Researcher: The target is a DUF86 domain-containing protein from Aeromonadaceae: MWELDYVHPQQGTTSIDNNGYLSAQQEHLDQCELDLAELQRRLSQAPWSRFEQRAAERTLQLLIKSCIGIAKQWSKQVTGKASNEALTAFNRLTDRQLIQVQIPWRKVVGLRNALVHDYLEVDTDIIRDVIASNYHQPLLEFARQGLIALGSVRSEASQ

The starting binder is a nanobody, numbered sequentially along its chain: QVQLVETGGGLVQAGGSLRLSCAASGNISSFNGMGWYRQAPGKQRELVAAILSSGFTFYADSVQGRFTISRDNAKNAVYLQMNSLTPEDTAVYFCNAVLLRRGPGGGPQNYWGQGTQVTVSS

Modeller: All structures and effects on binding here are computed predictions, with nothing measured.

Researcher: What does F56W in the binder's CDR2 do?

Modeller: It is favored by the calculation and becomes the baseline. Like phenylalanine, tryptophan rests against the target's Lys107 and Ile126, while binder Asp61 loses contact with target Pro104. The broader ring may cover the isoleucine and the lysine's hydrocarbon stem more fully.

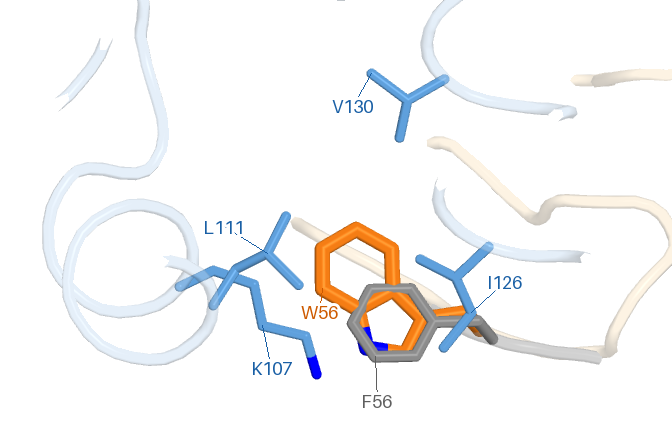
F56W, with the old side chain in gray, the new in orange, and target Lys107, Leu111, Ile126 and Val130 in blue. Dashes in these pictures mark polar contacts in a single prediction; the text follows the consensus of the predictions, so the two can differ.

Researcher: How does L100K in CDR3 fare?

Modeller: The model makes it far less likely to bind, so leucine stays. Leu100 sits against the target's Leu43, Ser44 and Ala132, whereas the lysine candidate has no reliable placement. Burying a charge on this largely nonpolar patch is probably costly.

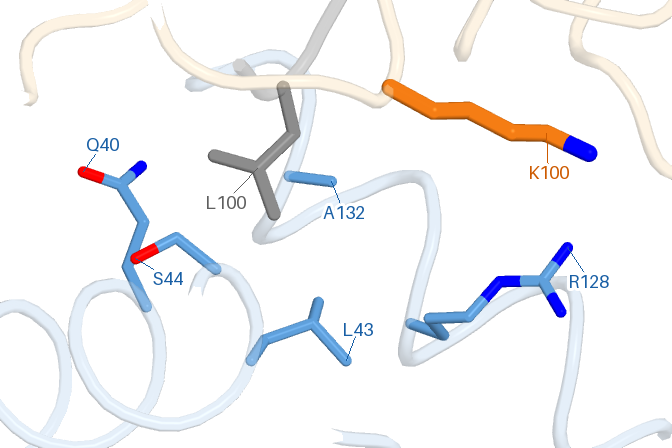
L100K laid onto the earlier pose, with target Gln40, Leu43, Ser44, Arg128 and Ala132.

Researcher: And R101W, next door?

Modeller: The calculation strongly disfavors it, and it is dropped. Arg101 only grazes target Ser44, yet with tryptophan no dependable complex emerges. That faint contact doesn't explain the result, though a bulky ring might disturb the loop's shape.

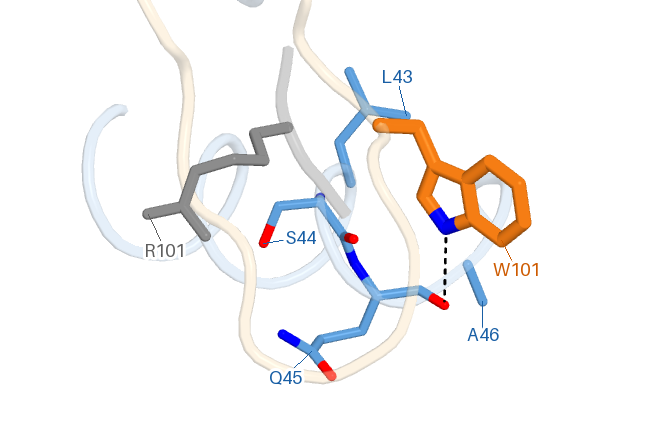
R101W beside target Leu43, Ser44, Gln45 and Ala46.

Researcher: What about F58M in CDR2 together with V98G in CDR3?

Modeller: This candidate is much less likely to bind, by the model, so the baseline stands. Binder Phe58 lies against target Pro104, Lys107 and Tyr135, and binder Val98 against target Ser133. With both replaced, the pose is uncertain. Glycine removes a side chain and could loosen CDR3, while methionine gives up a rigid ring, but their effects can't be separated here.

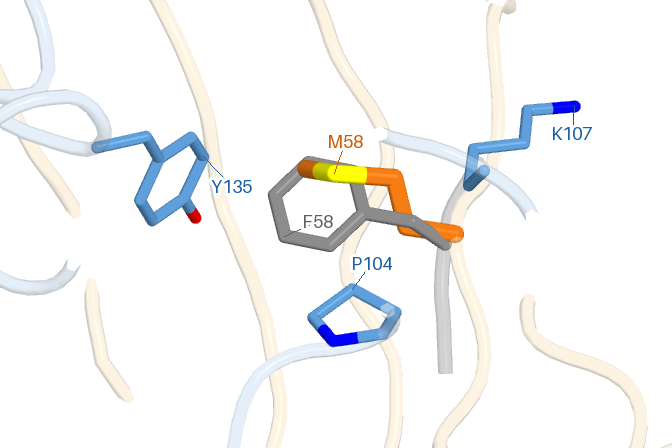
F58M with target Pro104, Lys107 and Tyr135.

Researcher: What happens with F58I alone?

Modeller: It is disfavored by the calculation and isn't kept. Isoleucine still meets the target's Pro104 and Tyr135 but loses Lys107, perhaps because a short, branched side chain lacks the reach. Binder Asp61 regains target Pro104 and forms hydrogen bonds to the backbone of target Trp105 and Arg106, apparently without making up the difference.

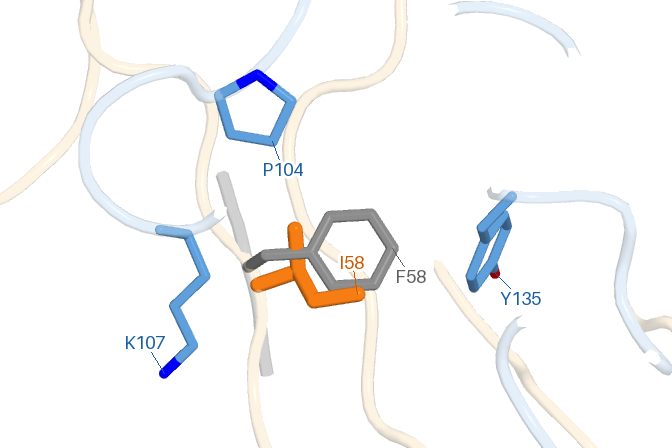
F58I with target Pro104, Lys107 and Tyr135.

Researcher: Back at position 56, how does W56Y compare?

Modeller: By the model, binding is far less likely, so tryptophan remains. Tyrosine touches the same target residues, Lys107 and Ile126. Nearby, binder Phe58 trades target Tyr135 for Val130, and binder Asp61 picks up target Pro104. The hydroxyl may suit this nonpolar spot poorly, or the neighboring shift may be costly. An aromatic ring alone seems insufficient.

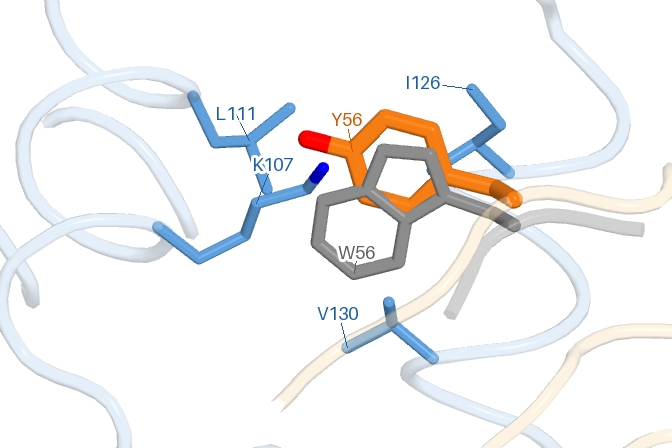
W56Y among target Lys107, Leu111, Ile126 and Val130.

Researcher: What does G33K do in CDR1?

Modeller: The calculation disfavors it, and the baseline is unchanged. The backbone of Gly33 hydrogen-bonds to target Ser133. With lysine the nanobody adopts another pose, where the new side chain lies against target Ile148 and hydrogen-bonds to target Ser152. A long, charged residue probably doesn't fit the original arrangement.

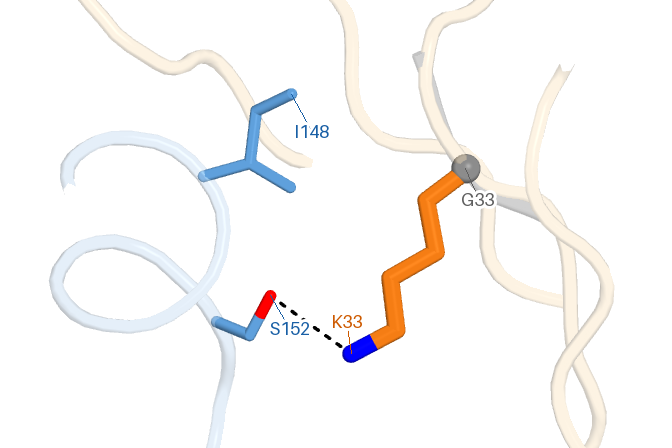
G33K with target Ile148 and Ser152, the old binder laid onto the new pose.

Researcher: How about N32H in CDR1 with P108T in CDR3?

Modeller: The pair is strongly disfavored by the calculation and discarded. His32 retains the asparagine's hydrogen bond to target Asp129 and its contact with target Ala132, and also leans on that aspartate. Pro108 rests on target Gln40 and Asn134, while threonine keeps the Asn134 contact and hydrogen-bonds to Gln40 and the Ala132 backbone. These contacts don't account for the drop. Losing proline's rigidity might matter, but neither mutation is tested alone.

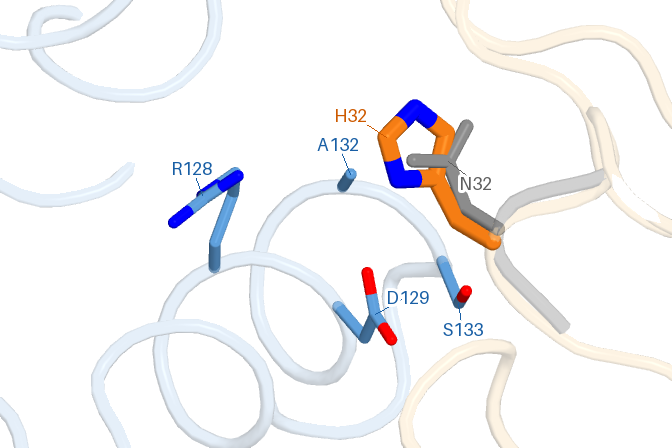
N32H near target Arg128, Asp129, Ala132 and Ser133.

Researcher: What is the prediction for L52W in CDR2?

Modeller: It is much less likely to bind, by the model, and leucine is retained. Leu52 nestles among the target's Ile126, Asp129 and Tyr135, while the tryptophan candidate can't be placed with confidence. The space is plausibly too tight for a double ring.

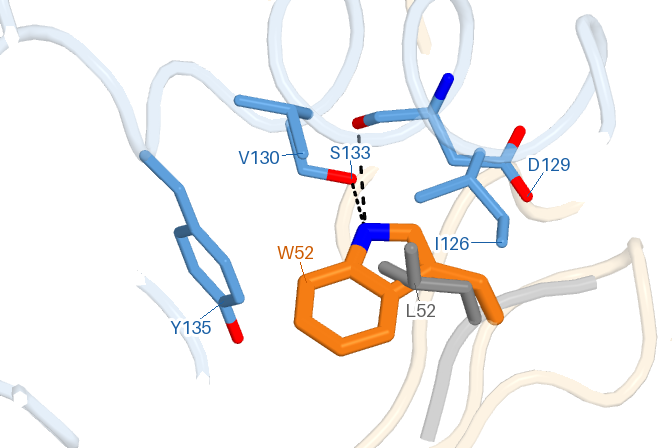
L52W with target Ile126, Asp129, Val130, Ser133 and Tyr135.

Researcher: And L100F with G103H, both in CDR3?

Modeller: The calculation rates them about level with the baseline, which stays. Phe100 keeps leucine's target partners, Leu43, Ser44 and Ala132, and adds Gln40. His103 preserves the backbone-to-backbone hydrogen bond with target Ser44, while glycine's bond to target Gln45 gives way to another with Ser44. Binder Arg102 shifts from target Ser44 to Leu43, and binder Ser53 loses its backbone bond to target Asp129. Gains and losses may cancel, but a larger hydrophobic residue at 100 seems tolerable in this pairing.

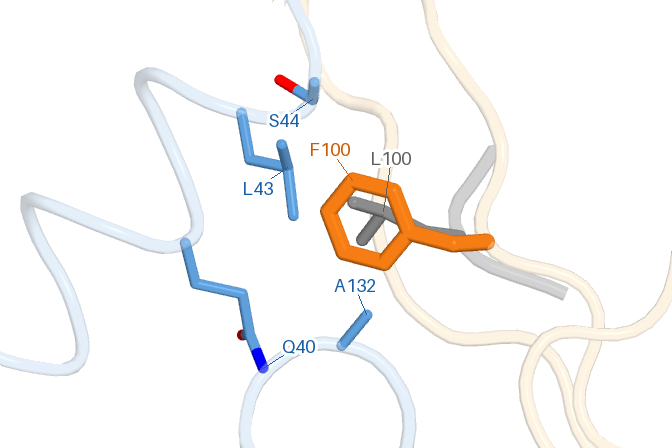
L100F with target Gln40, Leu43, Ser44 and Ala132.

Researcher: What comes of Y59E in CDR2?

Modeller: This candidate is more likely to bind, by the model, so Glu59 joins Trp56 in the baseline. Tyrosine and glutamate both merely brush target Pro104. Binder Asp61 gains contact with that proline, and binder Arg102 eases away from target Ser44. Direct contacts offer little explanation, though the negative charge might complement the target's Arg106 and Lys107 from a distance.

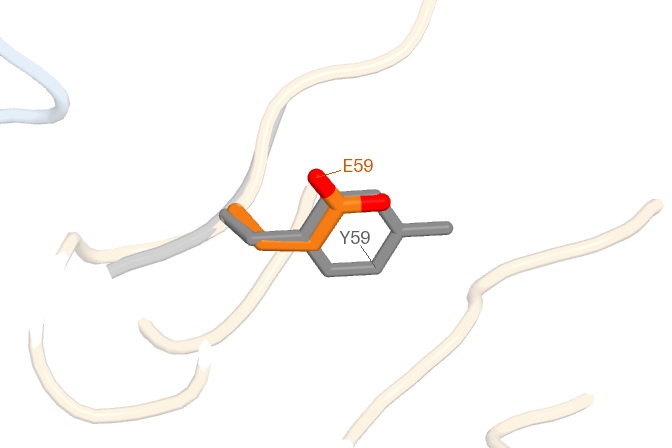
Y59E, with no target residue close enough to be drawn.

Researcher: What about P104Y, at the binder's own Pro104 in CDR3?

Modeller: Binding is about as likely as before, by the model, and proline stays. It skims target Gln45, and tyrosine only skims Ser44 and Gln45. Binder Leu100 gains target Gln40, while binder Gly103 loses its backbone hydrogen bond to Gln45. The position appears too peripheral for a bigger ring to matter.

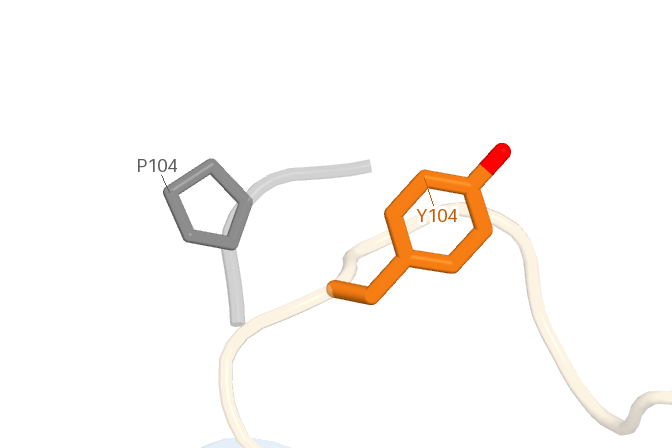
P104Y, with the old binder laid onto the new pose and no target residue near enough to draw.

Researcher: How does R102P, in the same loop, turn out?

Modeller: It is neither favored nor disfavored to any real extent, so it isn't adopted. Arg102 now lies at the fringe of target Leu43, Ser44, Ala46 and Pro47, and proline just reaches Ser44. Binder Asn32 also stops packing against target Asp129. The arginine's light contacts seem dispensable.

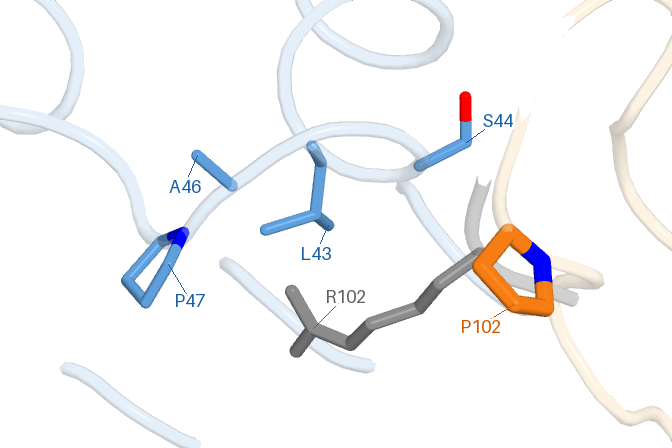
R102P near target Leu43, Ser44, Ala46 and Pro47.

Researcher: And R101S combined with R102T?

Modeller: The calculation sees little difference, and both arginines remain. Ser101 grazes target Ser44 as arginine does, Thr102 settles against that same serine, and binder Asn32 again loses its packing with target Asp129. Neither positive charge looks essential, which suggests that the trouble with R101W comes from adding tryptophan.

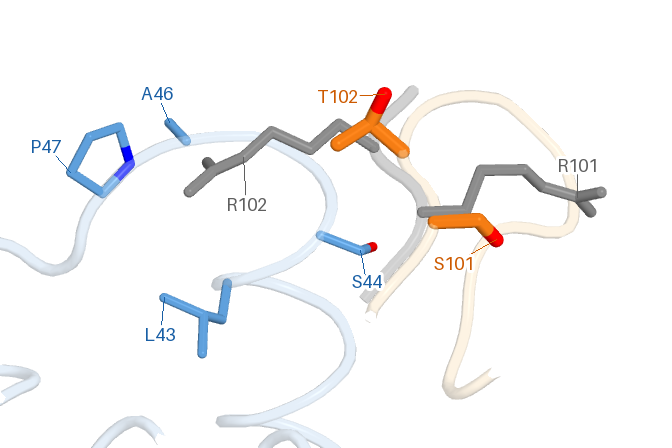
R101S and R102T with target Leu43, Ser44, Ala46 and Pro47.

Researcher: What do G33E in CDR1 and A50K in CDR2 do together?

Modeller: They make binding far less likely, by the model, and neither is kept. In the baseline, Gly33 bonds to target Ser133 and Ala50 touches target Tyr135. Here the pose changes, leaving Glu33 against target Ile148 and Lys50 faintly touching target Gln145. As with G33K, long charged side chains may not fit the original site, although either mutation could be responsible.

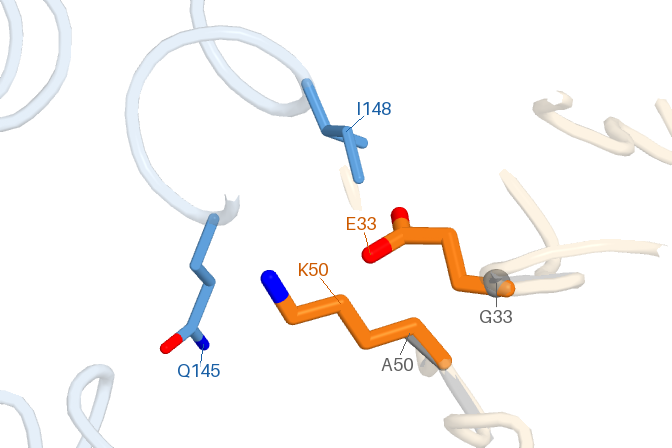
G33E and A50K with target Gln145 and Ile148, the old binder laid onto the new pose.

Researcher: How about G33S in CDR1 with F58M in CDR2?

Modeller: The calculation favors this pair, and both enter the baseline. Where glycine offers a backbone bond to target Ser133, serine hydrogen-bonds to Ser133 and Tyr135 and sits against that tyrosine. Met58 keeps phenylalanine's target partners, Pro104, Lys107 and Tyr135, and the binder's framework Leu47 gains contact with target Pro104. A small hydroxyl may fit where longer side chains can't, and methionine seems to have the reach isoleucine lacks, but neither can take sole credit. The result also hints that the earlier F58M candidate suffers from V98G or from that combination.

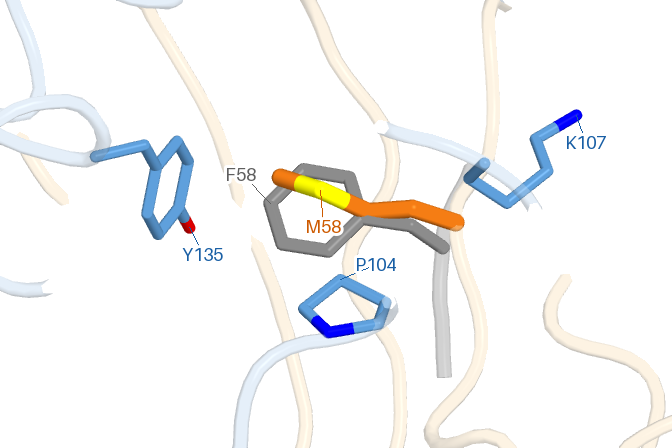
F58M beside target Pro104, Lys107 and Tyr135.

Researcher: What happens with N32L in CDR1 and V98M in CDR3?

Modeller: They are heavily disfavored by the calculation, so the baseline holds. Leu32 still touches target Ala132 but gives up asparagine's hydrogen bond and packing with target Asp129. Met98 meets target Ser133 as valine does, yet binder Leu100 loses target Ala132 and binder Pro108 loses target Asn134. Leucine's side chain can't bond to the aspartate, and the longer methionine may push CDR3 outward. Either could contribute.

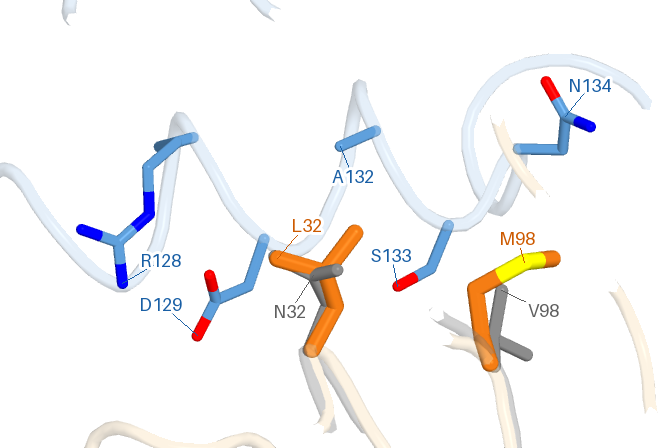
N32L and V98M with target Arg128, Asp129, Ala132, Ser133 and Asn134.

Researcher: Which design is best overall?

Modeller: The one carrying G33S, F56W, F58M and Y59E. By the model, it is far more likely to bind than the starting nanobody, and its interface is predicted with confidence.

Its sequence is: QVQLVETGGGLVQAGGSLRLSCAASGNISSFNSMGWYRQAPGKQRELVAAILSSGWTMEADSVQGRFTISRDNAKNAVYLQMNSLTPEDTAVYFCNAVLLRRGPGGGPQNYWGQGTQVTVSS

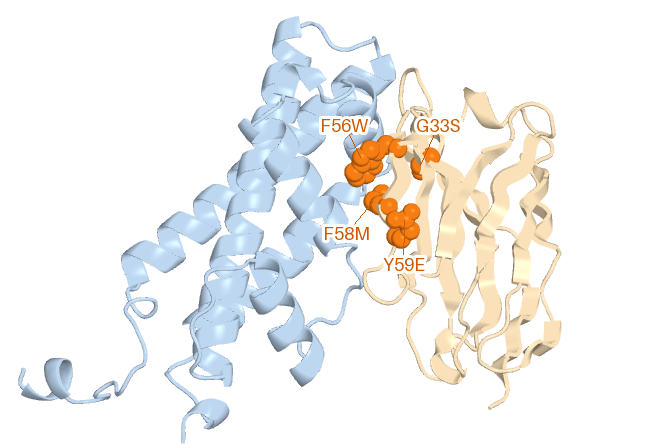
The final complex, with the target in pale blue, the binder in pale orange and side chains that differ from the start as orange spheres.

Researcher: So what does this target want from a binder?

Modeller: The predictions favor well-fitted hydrophobic side chains in CDR2, covering the target's Pro104, Lys107, Ile126 and Tyr135. That means tryptophan at binder position 56, leucine at 52, and methionine or phenylalanine at 58, with a small alanine retained at 50. Beside these, the favored design has polar partners: binder Asn32 and Ser53 bond to target Asp129, and binder Ser33 to target Ser133 and Tyr135. Glutamate is preferred to tyrosine at 59 despite scant contact, and framework Asp61 bonds to the backbone of target Trp105 and Arg106.

In CDR3, the predictions favor a hydrophobic residue at 100 against target Leu43 and Ala132, with the backbone at 103 bonded to target Ser44. Binder Val98 and Pro108 seem worth keeping, though that evidence comes only from paired mutations. Binder positions 101, 102 and 104 accept some changes without benefit.

The calculations argue against tryptophan at 52 or 101, tyrosine at 56, isoleucine at 58, lysine at 100, and long charged residues at 33 and possibly 50.